# Designing a minibinder for a DUF86 domain-containing protein

The target was a DUF86 domain-containing protein from Bacteroidota, possibly a single domain of it.

Target sequence: MKRNLGDRERLLHILEAIENIESFLESIDFDEFIGSKLHRAATERQLEIIGEATAAISDELKAKYAEVEWQPIKRFRNIIVHEYFGISIQILWGVVQKELPILKAQIQQIIKDLN

Starting binder sequence: SEAADDALFQRELGAGKMSNENIVRFQKKAPKKGAWWRIHALYDMAIGAGDPELLAEIEELIQAFLASQ

Here is the predicted structure of the unmutated complex.
């Protein structure tokens, strides 16, 4: 197995993607999020970037920081958004509002540890 | 243990499966952190699996979780 020399770069990509989502959705509430395919598409693209970067991070780093939800986050690299009962939009909003702030802090701490 | 339950969840998710026991366990005790990550992962897995019974079970789980929020 080859060592992934880009772990720090992948973590920085995750942080940038989170910050992009924060910027895109500044002052946007749930009703506006539901009504704006533009905001949803932009958010989904950034989550896909987060998932792709997560997939590329080494297993060694993931094992050291096992509190991070690596496997669930990785699934965003092939994001599927469905609007059957509005459930997929609610799930997306929940990830953005409740989980991204936690992930951001985790990623920032890992980056600090690598310095 | 909570650590063992988390490891089982992660292993089954990575394999593209989710046993009924794991679904019931999540329903009884959703994690305080990471719950929305896991809910999305379950939804994505169910869609990708092409198993209508699994999808129906996971959709019921998601609806119960949403109602509890």
């Amino acid at each position: 197995m080859k060592r992934n020399l880009g772990d720090r770069e992948r973590l920085l990509h995750i942080l940038e993607a989170i910050e992009n989502i924060e910027s895109f959705l500044e002052s946007i509430d749930f009703d506006e999020f539901i009504g704006s395919k533009l905001h949803r598409a932009a958010t989904e693209r950034q989550l896909e970037i987060i998932g792709e970067a997560t997939a590329a991070i080494s297993d060694e780093l993931k094992a050291k920081y096992a509190e991070v939800e690596w496997q669930p986050i990785k699934r965003f690299r092939n994001i599927i958004v469905h609007e059957y009962f509005g459930i997929s939009i609610q799930i997306l909003w929940g990830v953005v509002q409740k989980e991204l702030p936690i992930l951001k802090a985790q990623i920032q701490q890992i980056i600090k540890d690598l310095n | 243990s909570e650590a063992a339950d988390d490891a089982l969840f992660q292993r089954e998710l990575g394999a593209g499966k989710m046993s009924n026991e794991n679904i019931v366990r999540f329903q009884k005790k959703a994690p305080k952190k990471g719950a929305w990550w896991r809910i999305h992962a379950l939804y994505d897995m169910a869609i990708g699996a092409g198993d209508p019974e699994l999808l129906a079970e996971i959709e019921e789980l998601i609806q119960a979780f949403l109602a509890s929020q």

All structures and binding effects described here were predicted by computation, and none was measured experimentally.

## Binder helices 1 and 3

The first variant introduced L13S into the starting binder, the initial template, and was predicted to diminish binding greatly. In helix 1, L13 had rested against target Q71, P72 and R75, with a backbone hydrogen bond to R75. The serine variant could not be placed reliably on the target, suggesting that a small polar side chain could not replace leucine's nonpolar bulk. L13 was retained.

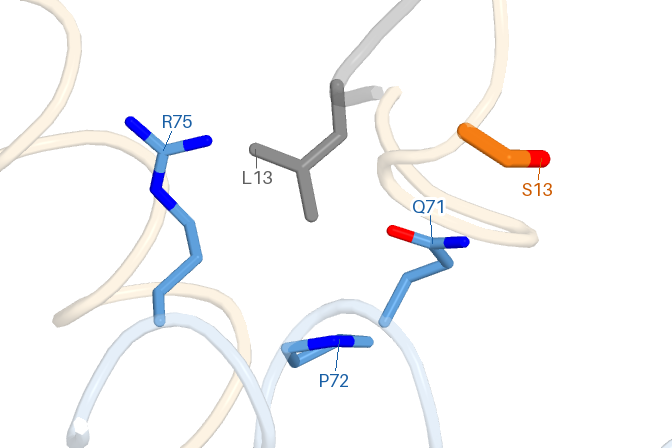
L13S is overlaid on the earlier pose, with the old side chain in gray, the new one in orange, and target Q71, P72 and R75 in blue. Only one of the repeated predictions is pictured each time, with dashes for its possible hydrogen bonds; a bond that most other predictions lack is treated as absent in the text.

The combination of Q10N, W36Y, G48D and Q63R was strongly favored by the calculation. D48 formed a salt bridge with target R75, where glycine had made no lasting contact, and R63 lay more fully against target I87. Position 10 traded a hydrogen bond to target E69 for contact with Q71. Y36 preserved tryptophan's contacts with target G94, V95, K98 and E99, though not I91. The added charge pair and packing plausibly helped, but no substitution could be credited individually. This variant became the template.

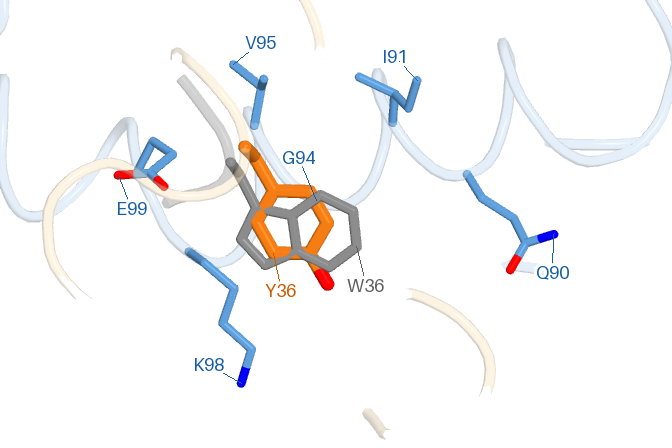
W36Y is shown beside target I91, G94, V95, K98 and E99.

Together, Y43W and R63W were expected to hurt binding. W43 still met target I87 and I91 and also reached S88, while W63 stayed against I87. Elsewhere, binder F9 lost contact with target P72. The local contacts did not explain the decline, and the template was kept.

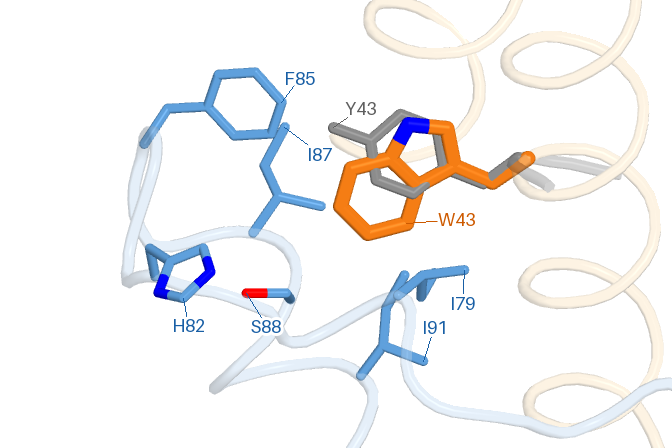
Y43W is shown near target H82, I87, S88 and I91.

## Around target R75 and E99

The calculation disfavored a variant carrying G14L, D44G, M45E and R63Q. G44 gave up the salt bridge to target R75 for a backbone hydrogen bond to R77, while E45 paired with R75 in place of methionine's packing. L14 found no stable partner, and Q63 only grazed target I87. The relocated salt bridge apparently did not offset the combined losses.

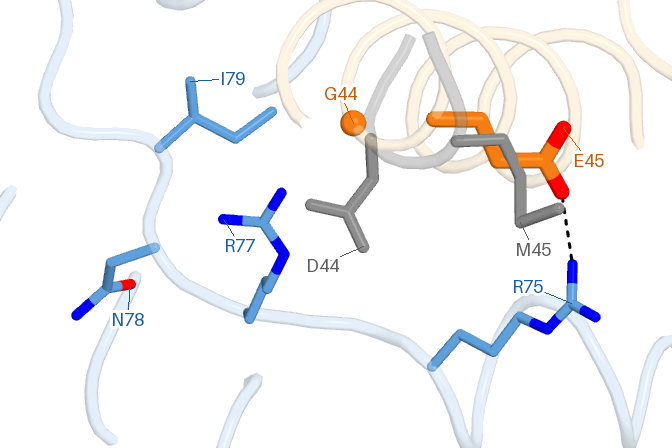
D44G and M45E are shown with target R75, R77, N78 and I79.

Pairing F9Y with Y36N was predicted to diminish binding sharply. Y9 retained little of phenylalanine's contact with target P72. N36 added a hydrogen bond to target E99 but no longer reached K98. Aromatic packing may have been worth more than a hydrogen bond formed in competition with water, although either substitution could have been responsible.

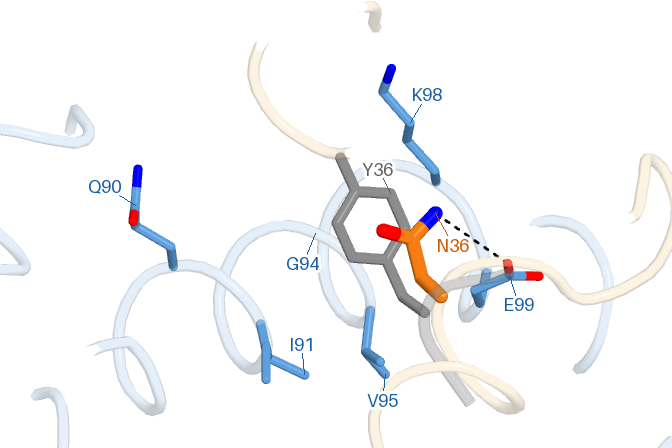
Y36N is shown facing target G94, V95, K98 and E99.

On its own, A41I was expected to hurt binding. A41, in helix 3, had sat against target P72, whereas isoleucine met R75. Binder D44 lost its salt bridge to that arginine, and binder M45 lost contact with it too. The branched side chain probably crowded a site that suited a methyl group.

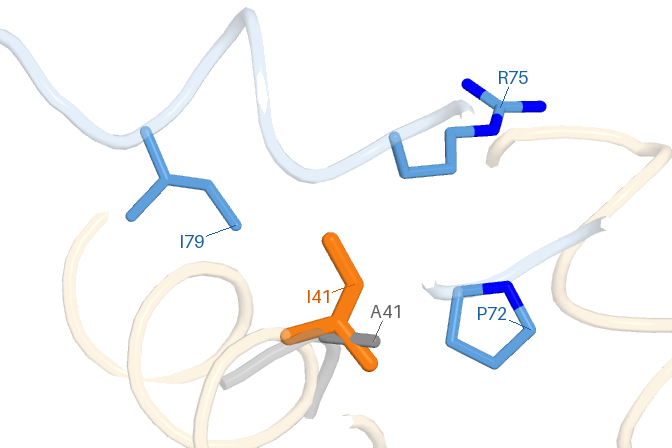
A41I is shown with target P72, R75 and I79.

A variant combining A35R, R38F, I39N and M45F was strongly disfavored. In the template, the A35 backbone had hydrogen-bonded to target E99, R38 had paired with target E69, and I39 and M45 had covered target I91 and R75, respectively. No dependable bound arrangement emerged for the variant. Removing a complementary charge while making a hydrophobic contact polar was a plausible cause, though neither change was isolated.

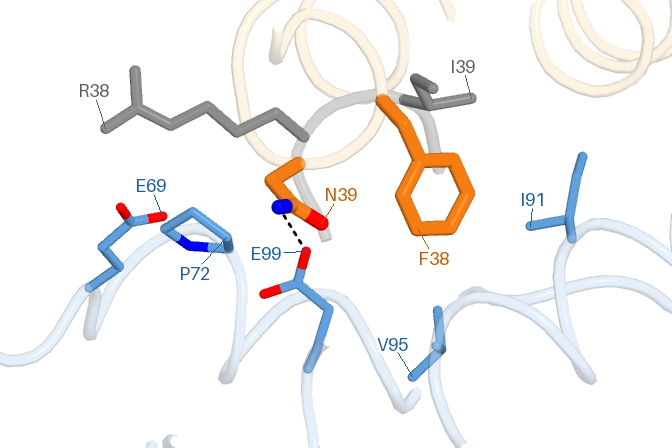
R38F and I39N are shown with target E69, P72, I91, V95 and E99.

F9Y together with M45D was expected to hurt binding considerably. D45 made a salt bridge with target R75, but helix 1 lost much of its hold: Y9 left target P72, N10 left target Q71, and L13 left both. As with M45E, a new charge pair at position 45 did not appear to compensate for lost packing. The template stayed unchanged.

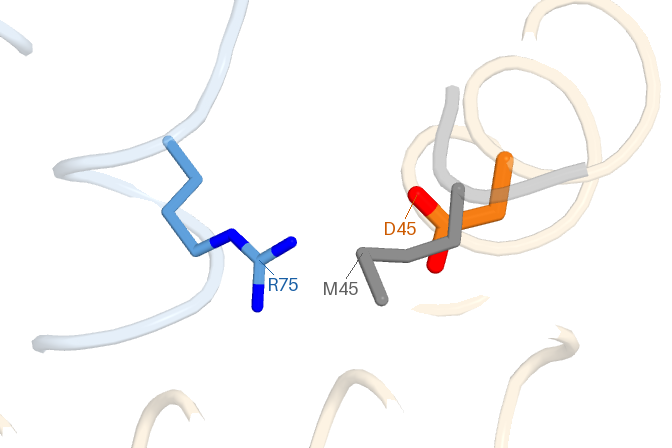
M45D is shown beside target R75.

## The flanking helices and the central helix

Predicted binding diminished with G14R and E59R. R14 gained fuller contact with target Q71, but position 59, in helix 4, left target I87 and merely brushed Y84. Binder F9 and Y43 also lost contact with target P72 and I91, respectively. These nonpolar losses may have outweighed new backbone hydrogen bonds elsewhere.

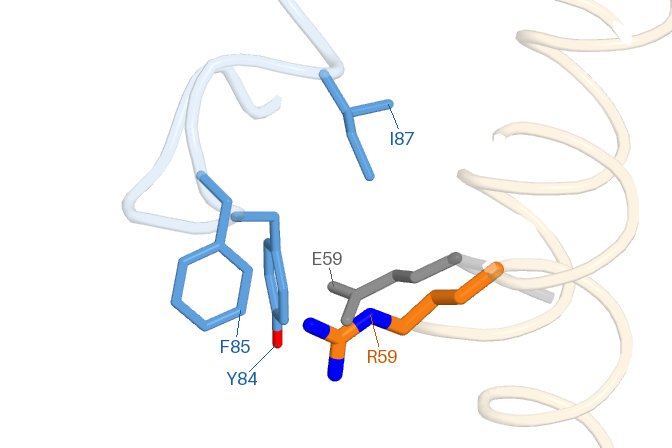
E59R is shown near target Y84, F85 and I87.

The set F9H, A35V, D44E and I62V was heavily disfavored by the calculation. V35 and V62 preserved their predecessors' contacts. E44 kept the negative charge, yet lay against target R77 instead of pairing with R75, suggesting that side-chain length mattered here. H9 lost target P72, and binder N10 and L13 also shed contacts, so helix 1 offered another explanation.

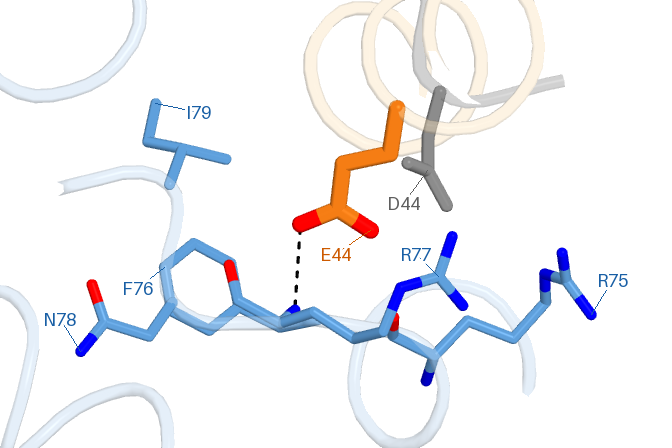
D44E is shown with target R75, F76, R77, N78 and I79.

The single substitution Y36R was predicted to diminish binding greatly. Tyrosine had lain across target G94, V95, K98 and E99, and with arginine the binder had no reliably modelled position. Although arginine could in principle pair with target E99, it would also approach the positive K98. A helical glycine such as target G94 leaves a shallow surface, which probably suited an aromatic ring better than a flexible charged chain.

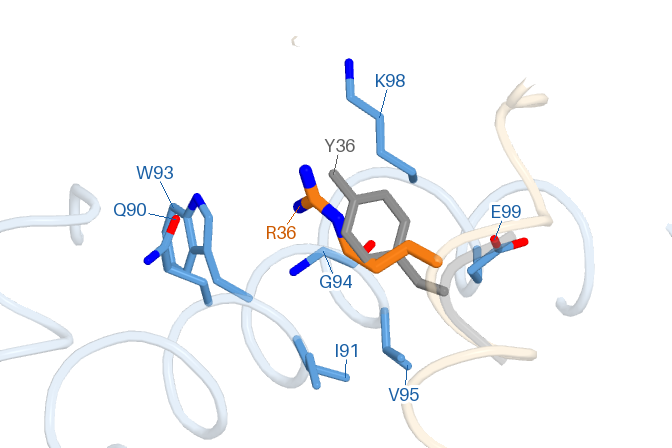
Y36R is overlaid on the earlier pose beside target G94, V95, K98 and E99.

Introducing F9R, K33R, I39L and E59N was expected to hurt substantially. L39 stayed against target I91, N59 met target Y84 and I87, and R33 made only glancing contacts, as lysine had. R9 lost target P72, while N10 and L13 again withdrew from the target's Q71 and P72 patch. Gains around target Y84 seemed unable to make up for the loosening of helix 1.

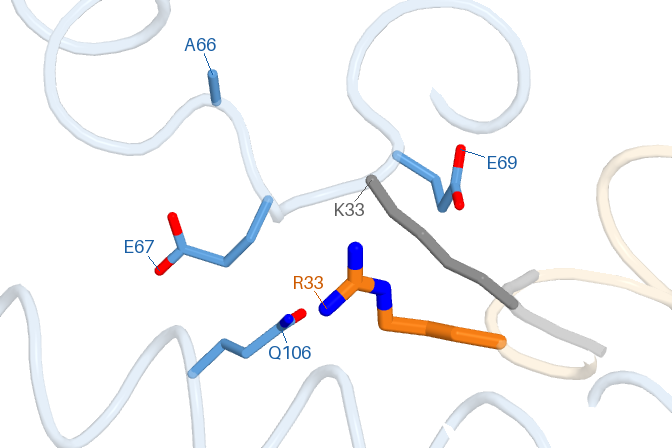
K33R is shown near target A66, E67, E69 and Q106.

The calculation strongly disfavored F9L, R38V, M45G and E59R in combination. V38 could not form the salt bridge to target E69, G45 lost target R75, and L9 failed to hold target P72. Binder L13 also came away from its partners. R59 reached target F85 and I87 this time, and N10 gained contacts, so the losses around target P72 and R75 and the missing charge pair were the likelier causes.

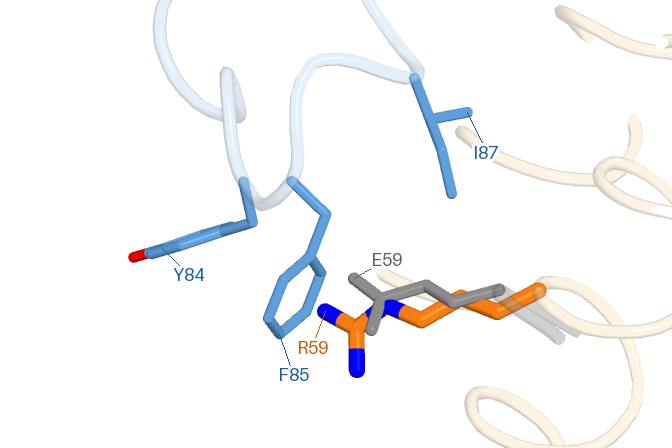
E59R in this variant is shown with target Y84, F85 and I87.

With Y36W, R38K, D44H and I62L, binding was predicted to diminish markedly. W36 covered tyrosine's partners plus target I91, K38 kept the salt bridge to target E69, and L62 maintained its packing. H44, however, exchanged the salt bridge to target R75 for a hydrogen bond to the N78 backbone. Binder F9 lost target P72, and binder D6 approached the like-charged target E69. The decline therefore could not be assigned to tryptophan, and the template was kept.

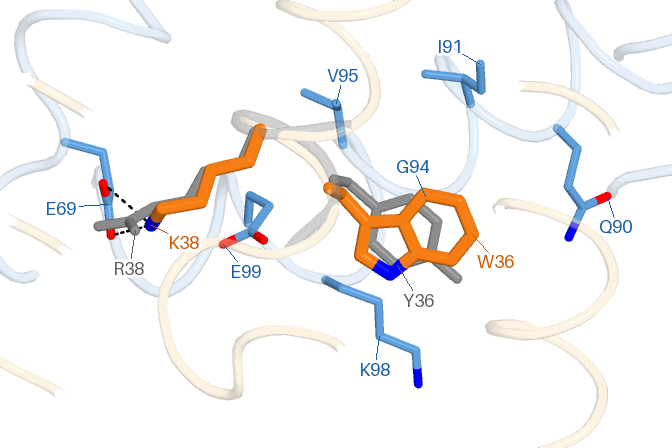
Y36W and R38K are shown with target E69, I91, V95, K98 and E99.

## Helix 2 and the target-facing side of helix 3

Q27M alone was predicted to boost binding. Neither glutamine nor methionine at this helix 2 position made a lasting contact with the target, although binder W37 gained contact with target L103. An indirect effect on the binder's own packing was possible, but the contacts did not establish a cause. M27 was carried into the template.

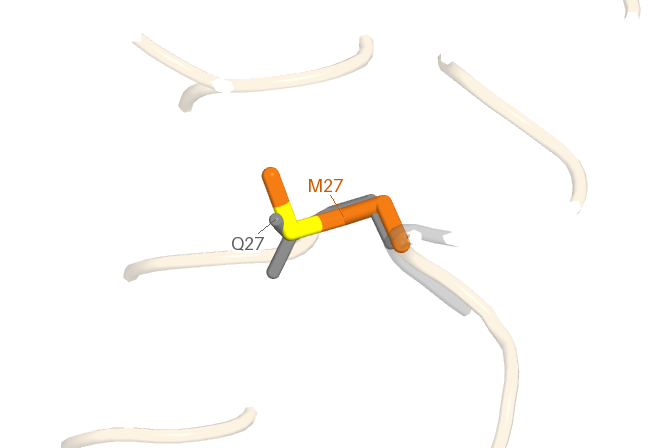
Q27M is shown with no target residue close enough to be drawn.

The next variant, with F9W, Y36S, L55V and E59D, was strongly disfavored. S36 kept the backbone hydrogen bond to target E99 but lost I91 and K98, both of which tyrosine reached in this template. W9 only skimmed target E69 and P72, D59 scarcely reached target I87, and V55 had no stable partner. The result was consistent with a need for a ring at position 36, without isolating it.

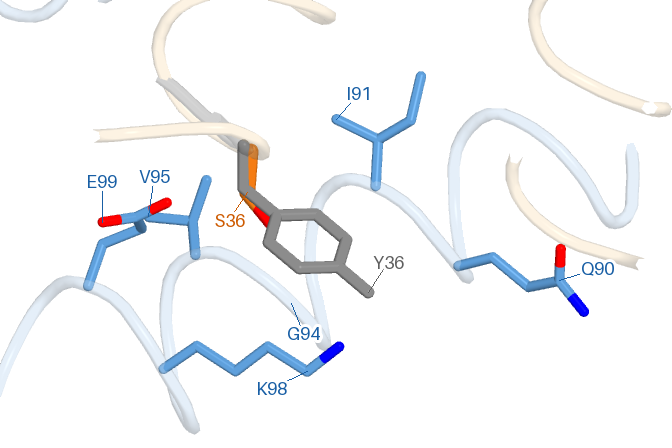
Y36S is shown beside target I91, G94, V95, K98 and E99.

P31L combined with W37F was expected to help binding. Position 31 had no persistent target contact before or after. F37 occupied tryptophan's site among target E69, I73, F76, V95, E99 and L103, no longer reaching L100. It gained a backbone hydrogen bond to E99 as binder A35 lost its own. The smaller ring may have fitted better, or replacing proline may have steadied helix 2. Both substitutions entered the template.

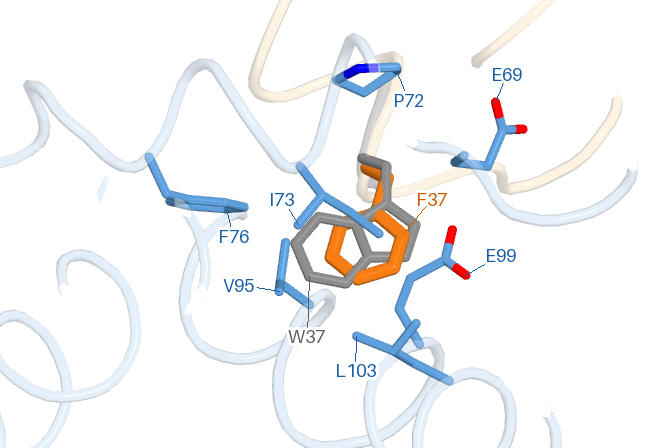
W37F is shown among target E69, I73, F76, V95, E99 and L103.

A variant bearing I39V, A41V, E59F and R63K was disfavored by the calculation. V39 kept target I91 and F59 met target F85 and I87, but K63 made only slight contact with I87. V41 touched target R75 as well as P72, while binder M45 lost R75 and binder F37 lost target E69 and L103. The resemblance to A41I suggested crowding at position 41, though the other substitutions may have contributed. None was adopted.

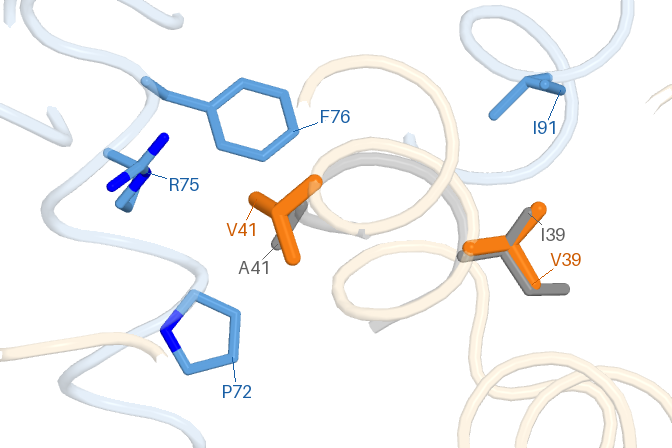
A41V and I39V are shown with target P72, R75, F76 and I91.

## The interface as a whole

The best design carried Q10N, Q27M, P31L, W36Y, W37F, G48D and Q63R. The calculation strongly favored it over the starting binder and modelled its interface with confidence.

Final binder sequence: SEAADDALFNRELGAGKMSNENIVRFMKKALKKGAYFRIHALYDMAIDAGDPELLAEIEELIRAFLASQ

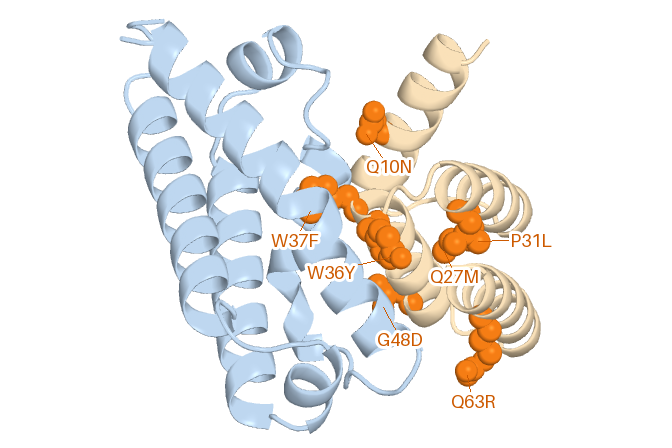
The final complex is shown with the target in pale blue, the binder in pale orange, and side chains that differ from the start as orange spheres.

The predictions favored a binder that laid aromatic side chains from helix 3 against the target's nonpolar surface: tyrosine at 36 over target G94 and V95, and phenylalanine at 37 among target I73, F76 and L103, both with backbone hydrogen bonds to target E99. Complementary charges bordered this core, with binder R38 facing target E69 and binder D44 and D48 facing target R75. Binder M45 lay along that arginine, and a small alanine at 41 appeared to leave room for the arrangement.

On one flank, the favored design held binder F9 and L13 against target P72. On the other, binder I39, Y43, E59, I62, R63 and L66 covered the patch around target I87 and I91. Methionine at 27 was favored despite having no steady contact of its own.

The clearest things to avoid, each disfavored alone, were serine at 13, arginine at 36 and isoleucine at 41. Every variant that replaced F9, R38, D44 or M45 was also disfavored, although always with other substitutions present. Overall, the predictions favored adding salt bridges and hydrogen bonds where the existing packing was largely preserved.